Engineer: A tyrosine sits in a loop of our target, a DUF3081 domain-containing protein from Alteromonadales, and our binder is a nanobody modelled against it.

The target sequence is: MKNNLDVKRSLLIFNQIISHGERNNGRSVFNGMSAWYDFDGYTCYLAFNEVTLTLLFHGKYLIDSPSAESLAAFEKKLSQFN

The starting nanobody is: QVQLQESGGGLVQAGGSLRLSCTTSGFTSSILLISWFRQAPGEEREFVGRIFLMVDDPYYADSVKGRFTISRDNAKNTFYLQMNSLKTEDTAVYYCAARSIDMMNLYWGQGTQVTVSS

Structure prediction before any mutation:
């Protein structure tokens, strides 16, 4: 049950973007969302507009958003995958 | 049950080459990336390199860049670490590790010993 960010689904979306997206300067873009990763590949990033989701080990994550409105738009965008 | 099994370790002279294998089985989710790590006695586990399964973007630690290469066979269940121009500093137990899409676990092999003699 999703009551916060669904980390597994977010990683699936990440994988869709890096697999199908247009890659430019280390960032992939697919379906309006950007994805990239750290040098070792373990920290994964998703971004939409001014919001960045950082996916970490053990189901942990961080969200950097300038506003509640931007965060709501990001969550809506995530819900539109699949 | 998820399993990773390393093989191909052994004794080799400095300047020589060795190829390690990592065979994966039991994954029910897609593997996102495969990594190699190494650990010398009394030291912490050190990142060696990694590849993604879905994008051609390999990355290697500076200490091995240009000498080591990670590759994958066409069957997608075996990965290799080709080690060239080996130095005594490369002596370690080498581990492969896999990350699946569930992000909760990094799956580790048991390790294979590489010993580089002068």
């Amino acid at each position: 049950m999703k009551n916060n960010l669904d980390v597994k689904r977010s990683l699936l979306i990440f994988n869709q973007i890096i697999s199908h997206g247009e890659r430019n300067n280390g960032r992939s873009v697919f379906n309006g969302m950007s994805a990239w990763y750290d040098f070792d590949g373990y920290t994964c990033y998703l971004a939409f507009n001014e919001v960045t989701l950082t996916l970490l080990f053990h189901g942990k994550y961080l969200i950097d958003s300038p506003s509640a409105e931007s965060l709501a738009a990001f969550e809506k965008k995530l819900s539109q995958f699949n | 049950q998820v399993q990773l099994q390393e093989s191909g370790g052994g004794l080799v002279q400095a300047g020589g080459s060795l190829r390690l294998s990592c065979t994966t089985s039991g994954f029910t989710s897609s593997i996102l990336l495969i990594s190699w790590f190494r650990q010398a006695p009394g030291e912490e586990r050190e990142f060696v390199g990694r590849i993604f399964l879905m994008v051609d973007d390999p990355y290697y630690a500076d200490s091995v860049k240009g000498r080591f290469t990670i590759s994958r066979d066409n069957a997608k269940n075996t990965f290799y670490l080709q080690m060239n121009s080996l130095k005594t500093e490369d002596t370690a137990v080498y581990y492969c590790a896999a990350r699946s899409i569930d992000m909760m676990n990094l799956y580790w092999g048991q390790g294979t010993q590489v010993t580089v003699s002068s």

How do they meet?

Analyst: All structures and binding outcomes here are predictions, with no measurements behind them. Numbering runs sequentially along each chain, without an antibody scheme. That tyrosine is target Tyr42, surrounded by binder Leu33, Ser35, Phe37, Arg99 and Leu106. The binder's CDR2 loop meets target Arg23, Tyr37 and Phe39, while CDR3 reaches target Leu11 and Leu12 on a helix.

Engineer: Call the best design so far the parent. Is predicted binding lower or higher after Ser35Leu + Arg50Lys + Ile101Asn?

Analyst: Much lower. In the parent, Ser35 hydrogen-bonds to target Tyr42, Arg50 bonds to the backbone of target Phe39, and Ile101 rests on target Leu12. The variant cannot be placed reliably. Leucine lacks serine's hydroxyl and lysine has less reach than arginine, but the blame cannot be apportioned.

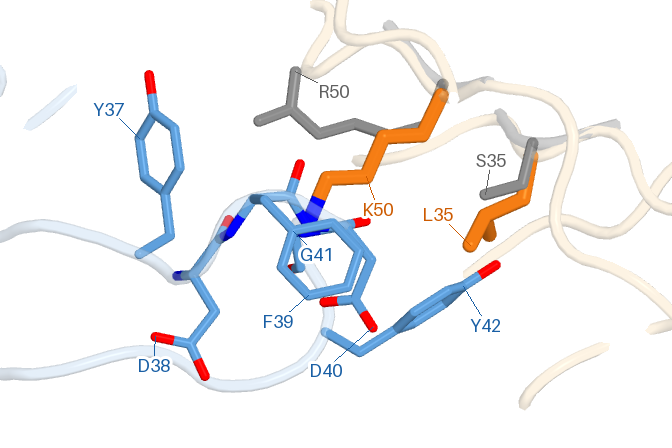
Arg50Lys and Ser35Leu overlaid on the parent's pose near target Phe39, Asp40 and Tyr42, with old side chains gray, new ones orange and target residues blue. Dashes in these pictures mark polar contacts in a single prediction; the text goes by what most predictions agree on, which may be fewer bonds.

Engineer: True or false: Tyr59Asp makes the nanobody a weaker predicted binder.

Analyst: True, far weaker, with no dependable pose. Binder Tyr59 lies against target Phe39. Aspartate removes that aromatic surface and may also bring an unwelcome negative charge near target Asp40.

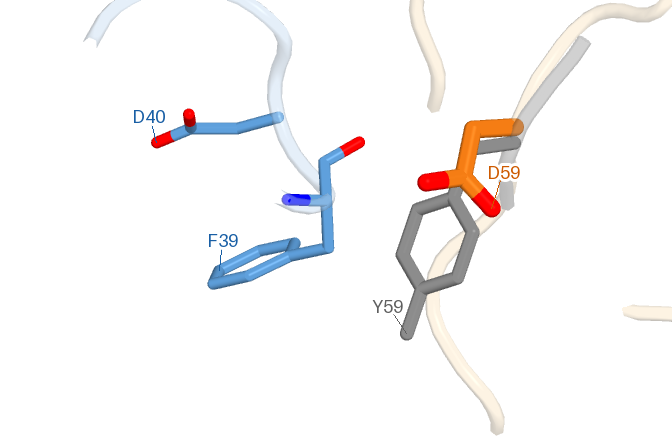
Tyr59Asp overlaid on the parent's pose beside target Phe39 and Asp40.

Engineer: Is Tyr59Val + Ile101Met predicted to bind more strongly?

Analyst: No, it appears much weaker, and its placement is uncertain. Valine is hydrophobic but probably too short to cover target Phe39 as tyrosine does. The effect of methionine, replacing an isoleucine against target Leu12, is not isolated.

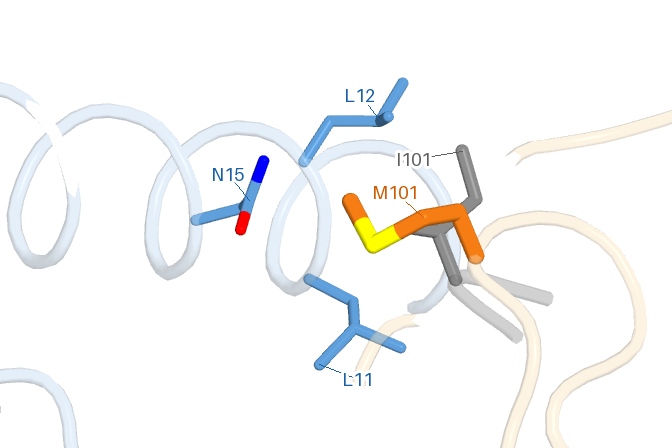
Ile101Met beside target Leu11, Leu12 and Asn15.

Engineer: Does Met103Asp + Asn105Ser retain, exceed or fall short of the parent's predicted binding?

Analyst: It retains it, and the parent stays. Binder Met103 contacts target Leu11 and Leu55, whereas aspartate only grazes Leu11. Neither residue at binder position 105 has a steady partner. The methionine's packing therefore looks dispensable.

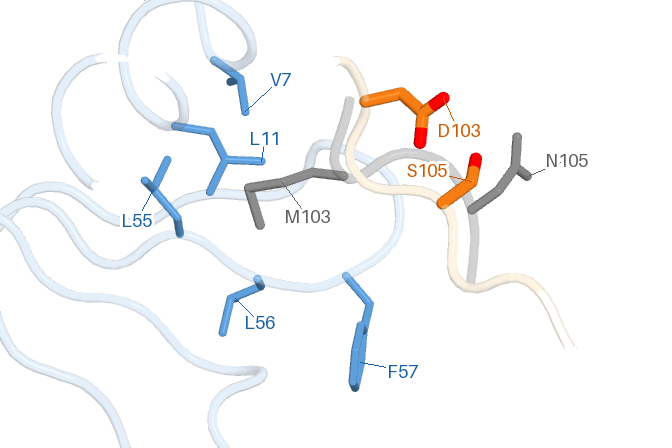
Met103Asp and Asn105Ser with target Leu11, Leu55 and Phe57.

Engineer: Is modelled binding lower or higher after Leu33Ala + Phe52Leu?

Analyst: Far lower. Binder Leu33 covers target Gly41 and Tyr42, and binder Phe52 covers target Tyr37 and Gly41. Glycine has no side chain, so shrinking both its partners plausibly leaves a gap, though there is no trustworthy new pose to confirm that.

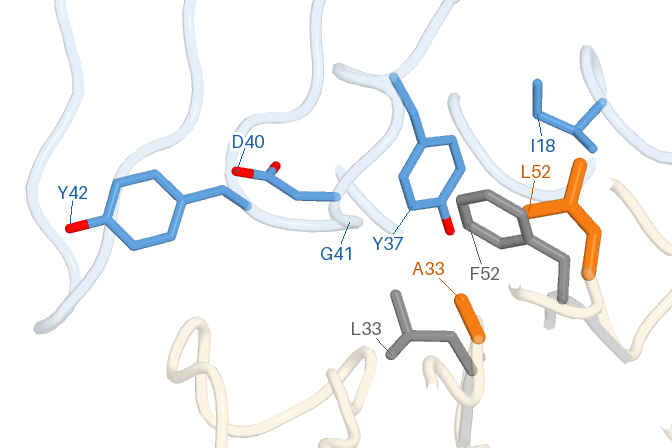
Phe52Leu and Leu33Ala around target Tyr37, Gly41 and Tyr42.

Engineer: True or false: Ser35Val + Phe52Tyr + Asp102Ala weakens predicted binding.

Analyst: True, it weakens, and the new contacts are unclear. Valine cannot make Ser35's hydrogen bond to target Tyr42, and tyrosine adds a hydroxyl to a ring lying against target Tyr37 and Gly41. Binder Asp102 only brushes target Leu11, but any of the three could contribute.

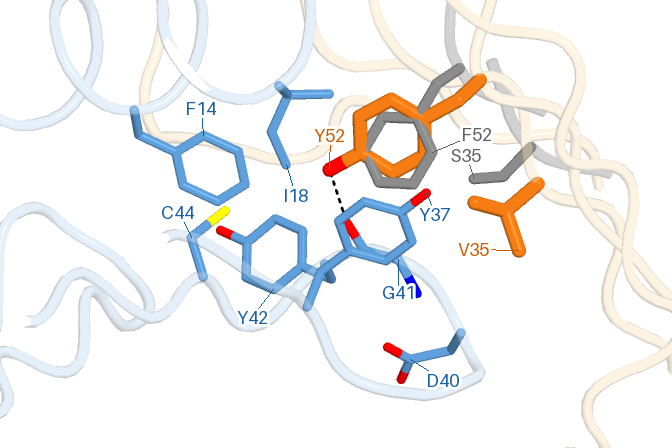
Phe52Tyr and Ser35Val near target Tyr37, Gly41 and Tyr42.

Engineer: Is Arg99Lys predicted to bind more strongly?

Analyst: No, it appears comparable, so it is not kept. Like arginine, lysine bonds to the backbone of target Gly41 and Tyr42 and lies against target Tyr42 and Phe57. Nearby, binder Met103 picks up target Cys44 and Phe57, and binder Met104 picks up His58, while Ile101 leaves target Leu12.

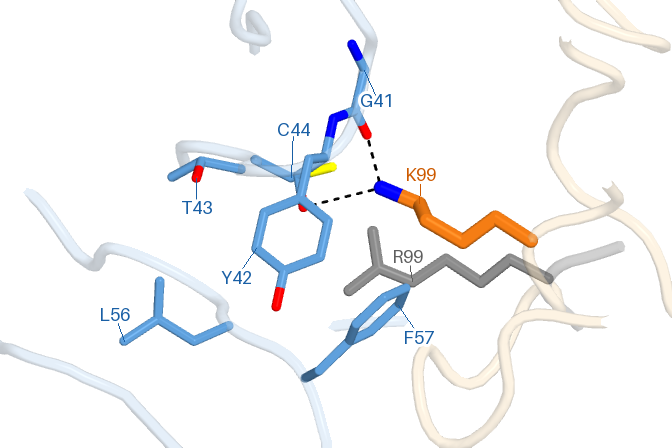
Arg99Lys beside target Gly41, Tyr42 and Phe57.

Engineer: Does Ile101Arg + Met103Asn retain, exceed or fall short of the parent's computed binding?

Analyst: It retains it, leaving the parent in place. Arginine keeps the contact with target Leu12 and adds a backbone hydrogen bond with target Asn15, while asparagine loses most of methionine's packing. Binder Met104 gains target Cys44, and Arg99 stops packing against target Tyr42. The gains and losses may cancel.

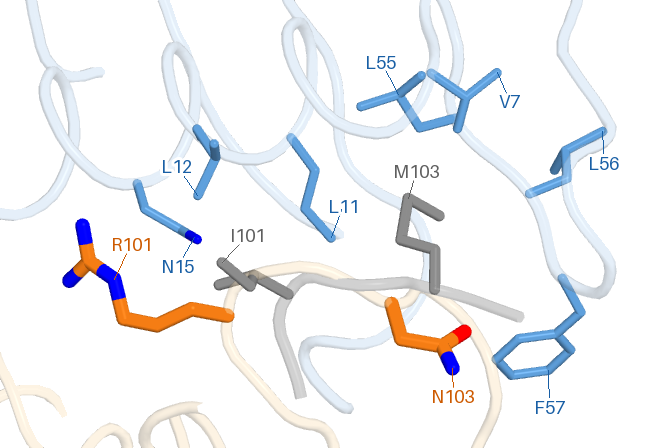
Ile101Arg and Met103Asn with target Leu11, Leu12, Asn15 and Leu55.

Engineer: Is predicted binding lower or higher after Arg99Leu?

Analyst: Higher, and this becomes the parent. Leucine gives up the hydrogen bonds to the target's loop backbone but stays against target Tyr42 and Phe57. Binder Ile101 loses target Leu12. My inference is that those aromatic rings suit a neutral, hydrophobic neighbor, and that the bonds from arginine or lysine do not repay the cost of burying a charge.

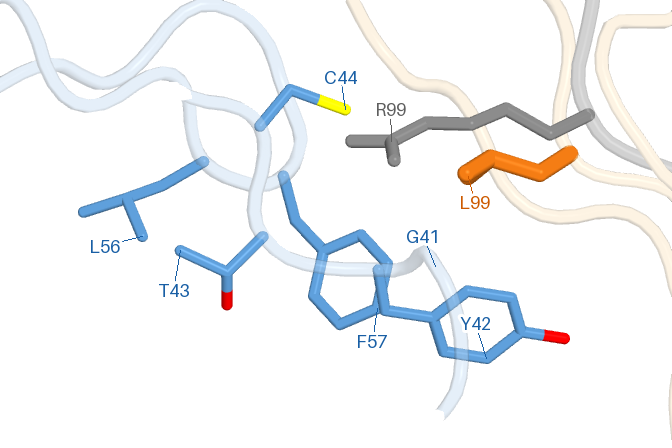
Arg99Leu beside target Gly41, Tyr42 and Phe57.

Engineer: True or false: Leu33Ala alone weakens predicted binding.

Analyst: True, severely, and no reliable pose remains. Alanine's methyl group probably cannot span target Gly41 and Tyr42 as leucine does. Binder Phe52 is intact this time, so trimming Leu33 is enough to do the damage.

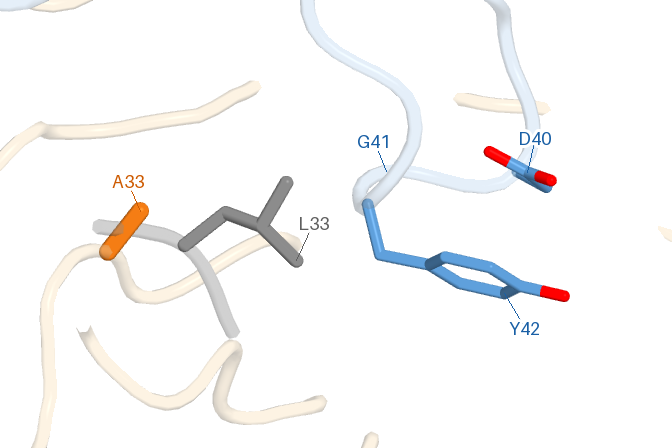
Leu33Ala next to target Asp40, Gly41 and Tyr42.

Engineer: Is Leu32Ile + Phe52Asp predicted to bind more strongly?

Analyst: No, it appears far weaker, without a settled pose. In this parent, Leu32 meets target Phe14 and Phe52 meets target Tyr37. Replacing a ring with a carboxylate seems the harsher change, although isoleucine's different branching may also matter.

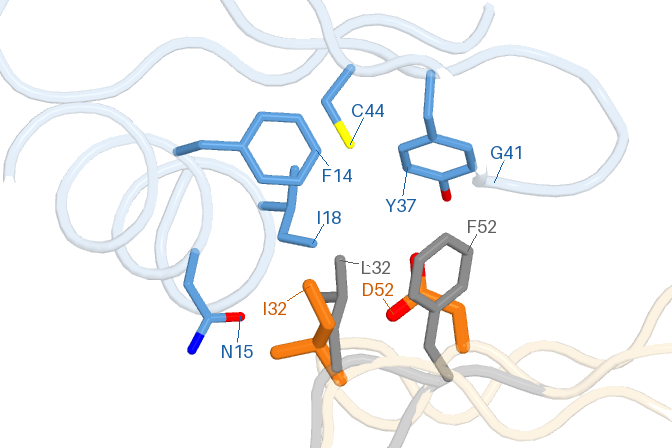
Leu32Ile and Phe52Asp overlaid on the parent's pose near target Phe14, Ile18 and Tyr37.

Engineer: Does Ile101Met + Met103Asp retain, exceed or fall short of the parent's predicted binding?

Analyst: It exceeds it, and both substitutions carry forward. Binder Met101 keeps isoleucine's contacts with target Leu11 and Asn15 and adds Leu12. Binder Asp103 gives up packing against target Val7 and Gly59 and a backbone bond with His58, keeping the one with Gly59.

Elsewhere, binder Asp102 forms a salt bridge with target Lys8, binder Asn105 bonds to target His58, and binder Leu32 reaches target Asn15. Flexible methionine may let CDR3 settle better along the helix, but the credit belongs to the pair.

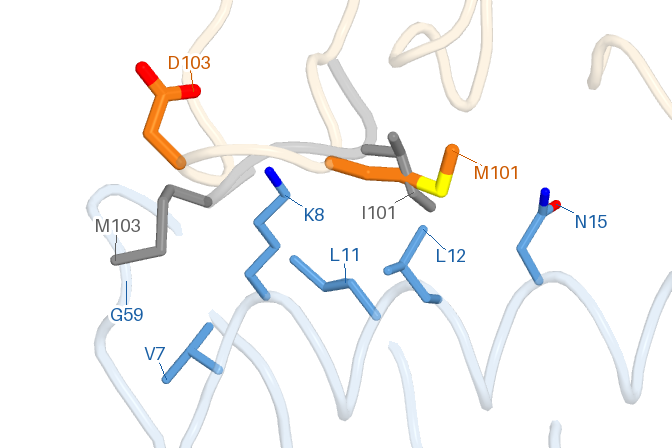
Met103Asp and Ile101Met with target Lys8, Leu11, Leu12, Asn15 and Gly59.

Engineer: Is computed binding lower or higher after Phe52Trp + Asp57Ser + Leu106Met?

Analyst: Much lower, with no credible placement. Binder Asp57 makes a salt bridge with target Arg23 and a hydrogen bond to Tyr37, and serine cannot supply that charge. Tryptophan may crowd target Ile18 and Tyr37, while methionine reshapes the contact with target Tyr42 and Phe57. Their separate costs are unknown.

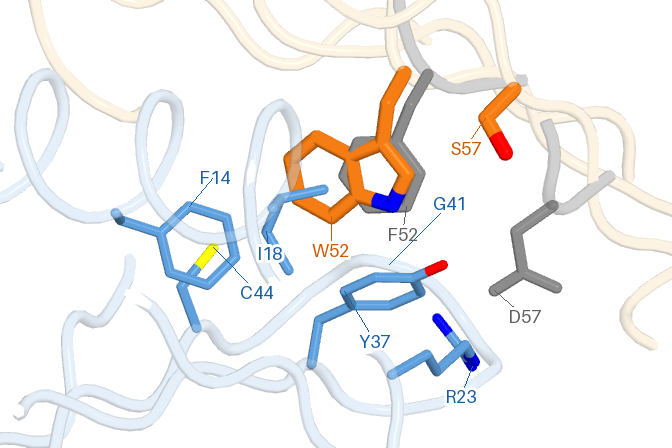
Phe52Trp and Asp57Ser near target Ile18, Arg23 and Tyr37.

Engineer: True or false: Tyr59Asp weakens the predicted binding of the current parent.

Analyst: True, again by a wide margin, and the pose is uncertain. Binder Tyr59 still leans on target Phe39 in this parent, and the revised CDR3 apparently cannot compensate for swapping that ring for a charge.

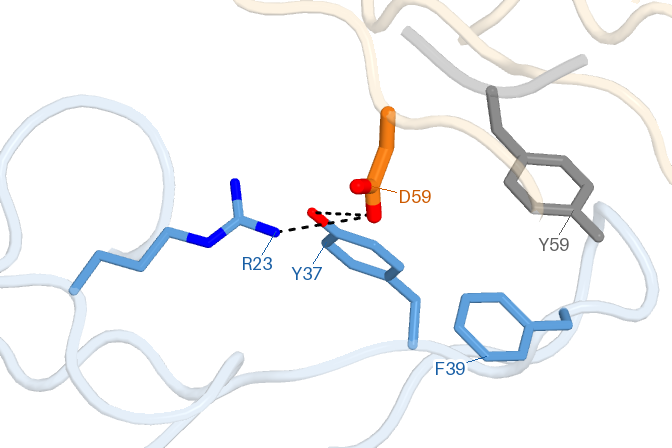
Tyr59Asp with target Arg23, Tyr37 and Phe39.

Engineer: Is Leu106Tyr predicted to bind more strongly?

Analyst: No, it appears much weaker. The tyrosine touches target Tyr42 and Phe57 just as leucine does. However, binder Leu33 and Leu99 lose their packing against Tyr42, and binder Ser35 loses its hydrogen bond to it. The larger ring seems to keep its own contacts at its neighbors' expense.

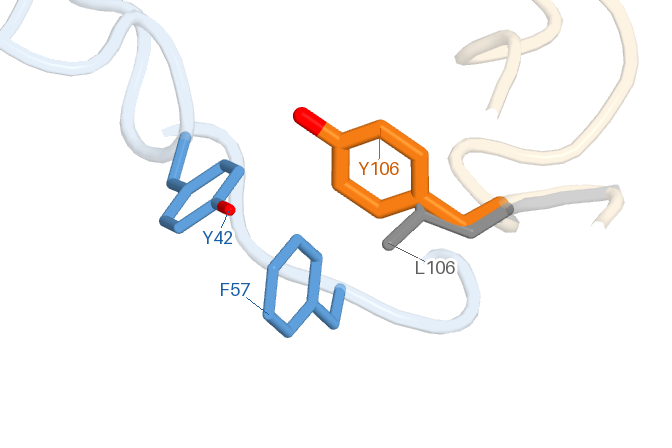
Leu106Tyr beside target Tyr42 and Phe57.

Engineer: Does Met54Ser + Asp56Gly + Asn105Ser retain, exceed or fall short of the parent's modelled binding?

Analyst: It exceeds it, and all three join the parent. Binder Met54 only skims target Asn15 and Ser19, whereas serine hydrogen-bonds to both. Binder position 56 has no lasting contact either way. Ser105 loses asparagine's bond to target His58, but binder Asp103 gains a backbone bond there. Binder Asp102 also packs against target Lys8, while binder Val55 leaves target Ile18. A small hydroxyl plausibly suits this polar stretch of helix, though Met54Ser is not isolated.

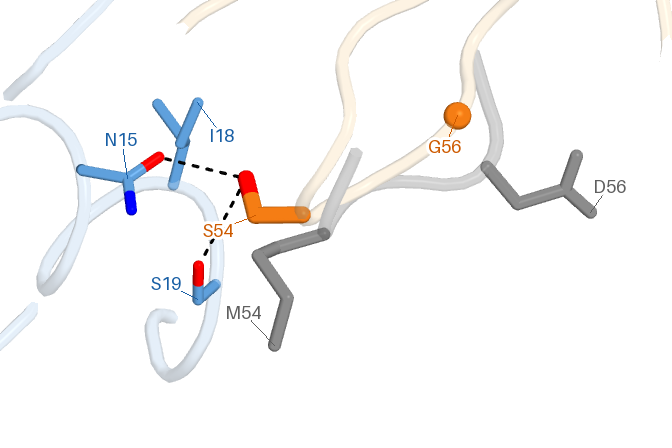
Met54Ser and Asp56Gly near target Asn15, Ile18 and Ser19.

Engineer: Is predicted binding lower or higher after Tyr59Met + Leu99Glu + Met104Ile?

Analyst: Far lower, and the variant has no clear pose. It loses the ring against target Phe39 and puts a charge where leucine meets target Tyr42 and Phe57. In this parent, Met104 nestles among target Leu11, Tyr42, Cys44, Leu56 and Phe57, where branched isoleucine may fit poorly. Each is a plausible cause.

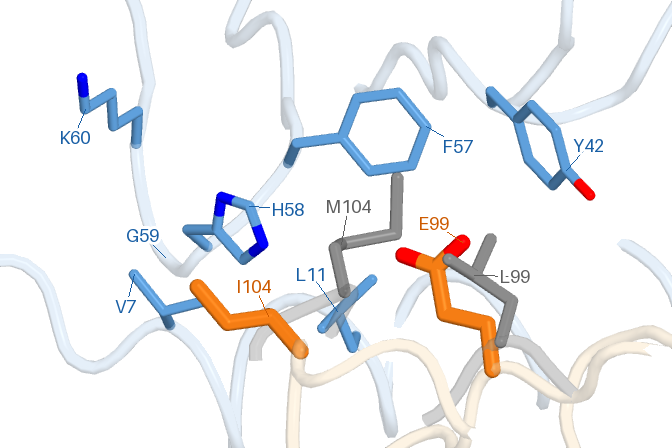
Met104Ile and Leu99Glu overlaid on the parent's pose near target Leu11, Tyr42, Phe57 and His58.

Engineer: True or false: Phe52His + Ser54Thr + Tyr59Asn weakens predicted binding.

Analyst: True, greatly, and the new contacts cannot be trusted. Histidine and asparagine are smaller and more polar than the residues they replace against target Ile18, Tyr37, Gly41 and Phe39, which probably costs packing. Threonine keeps a hydroxyl for target Asn15 and Ser19, but its own effect is hidden.

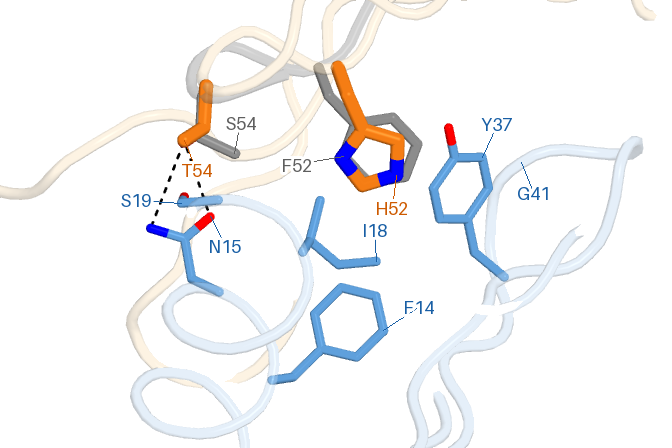
Phe52His and Ser54Thr near target Asn15, Ile18, Ser19 and Tyr37.

Engineer: Is Asp102Met + Asp103Leu predicted to bind more strongly?

Analyst: No, it appears weaker, so the parent stays. Methionine still touches target Lys8 but cannot form the salt bridge. Leucine preserves the backbone bonds with target His58 and Gly59, and binder Ser54 adds packing against target Ser19. The lost charge pair is the likeliest explanation, though both residues change together.

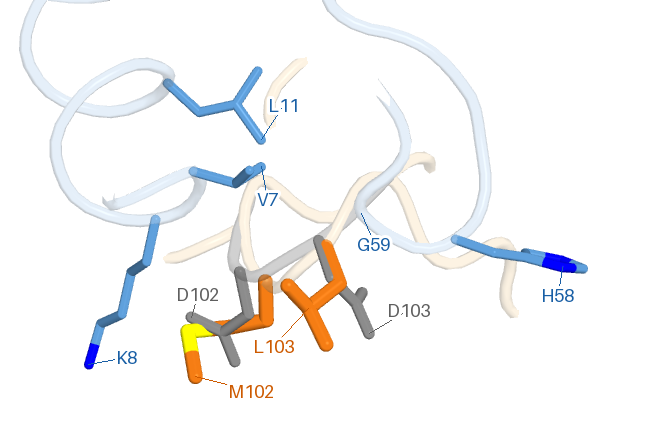
Asp103Leu and Asp102Met beside target Lys8, His58 and Gly59.

Engineer: Which design ranks highest overall?

Analyst: The one carrying Met54Ser + Asp56Gly + Arg99Leu + Ile101Met + Met103Asp + Asn105Ser. Its predicted binding is far better than the starting nanobody's, and its interface is modelled with confidence.

Its sequence is: QVQLQESGGGLVQAGGSLRLSCTTSGFTSSILLISWFRQAPGEEREFVGRIFLSVGDPYYADSVKGRFTISRDNAKNTFYLQMNSLKTEDTAVYYCAALSMDDMSLYWGQGTQVTVSS

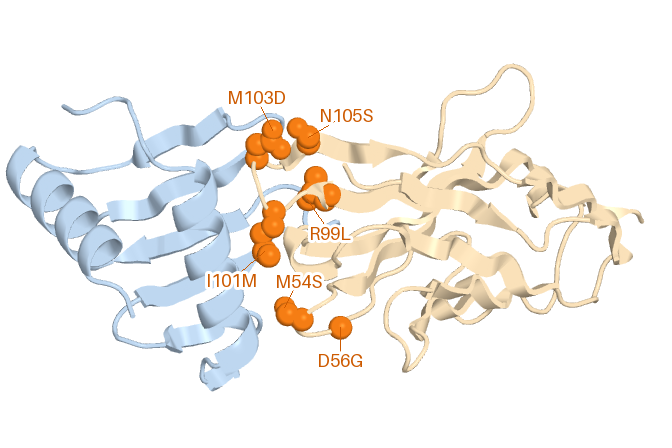
The whole final complex, with the target pale blue, the binder pale orange and side chains that differ from the start as orange spheres.

Engineer: What does this target want from a binder?

Analyst: The predictions favor a snug, mostly hydrophobic surround for target Tyr42, built from binder Leu33, Phe37, Leu99, Met104 and Leu106, with a hydrogen bond from Ser35. Beside it, they favor aromatic rings at binder positions 52 and 59, facing target Tyr37 and Phe39, although Phe52 is never changed alone. Binder Arg50 bonds to the target's loop backbone, and Asp57 pairs with target Arg23.

Along the target helix, the favored combination is a small hydroxyl at binder position 54, a flexible hydrophobic side chain at 101 and an acid at 102 facing target Lys8. Binder position 103 works through its backbone and seems to need no greasy side chain.

The clearest things to avoid in the binder are alanine at 33, aspartate at 59 and a bulky ring at 106, while at 99 leucine is favored over a positive charge.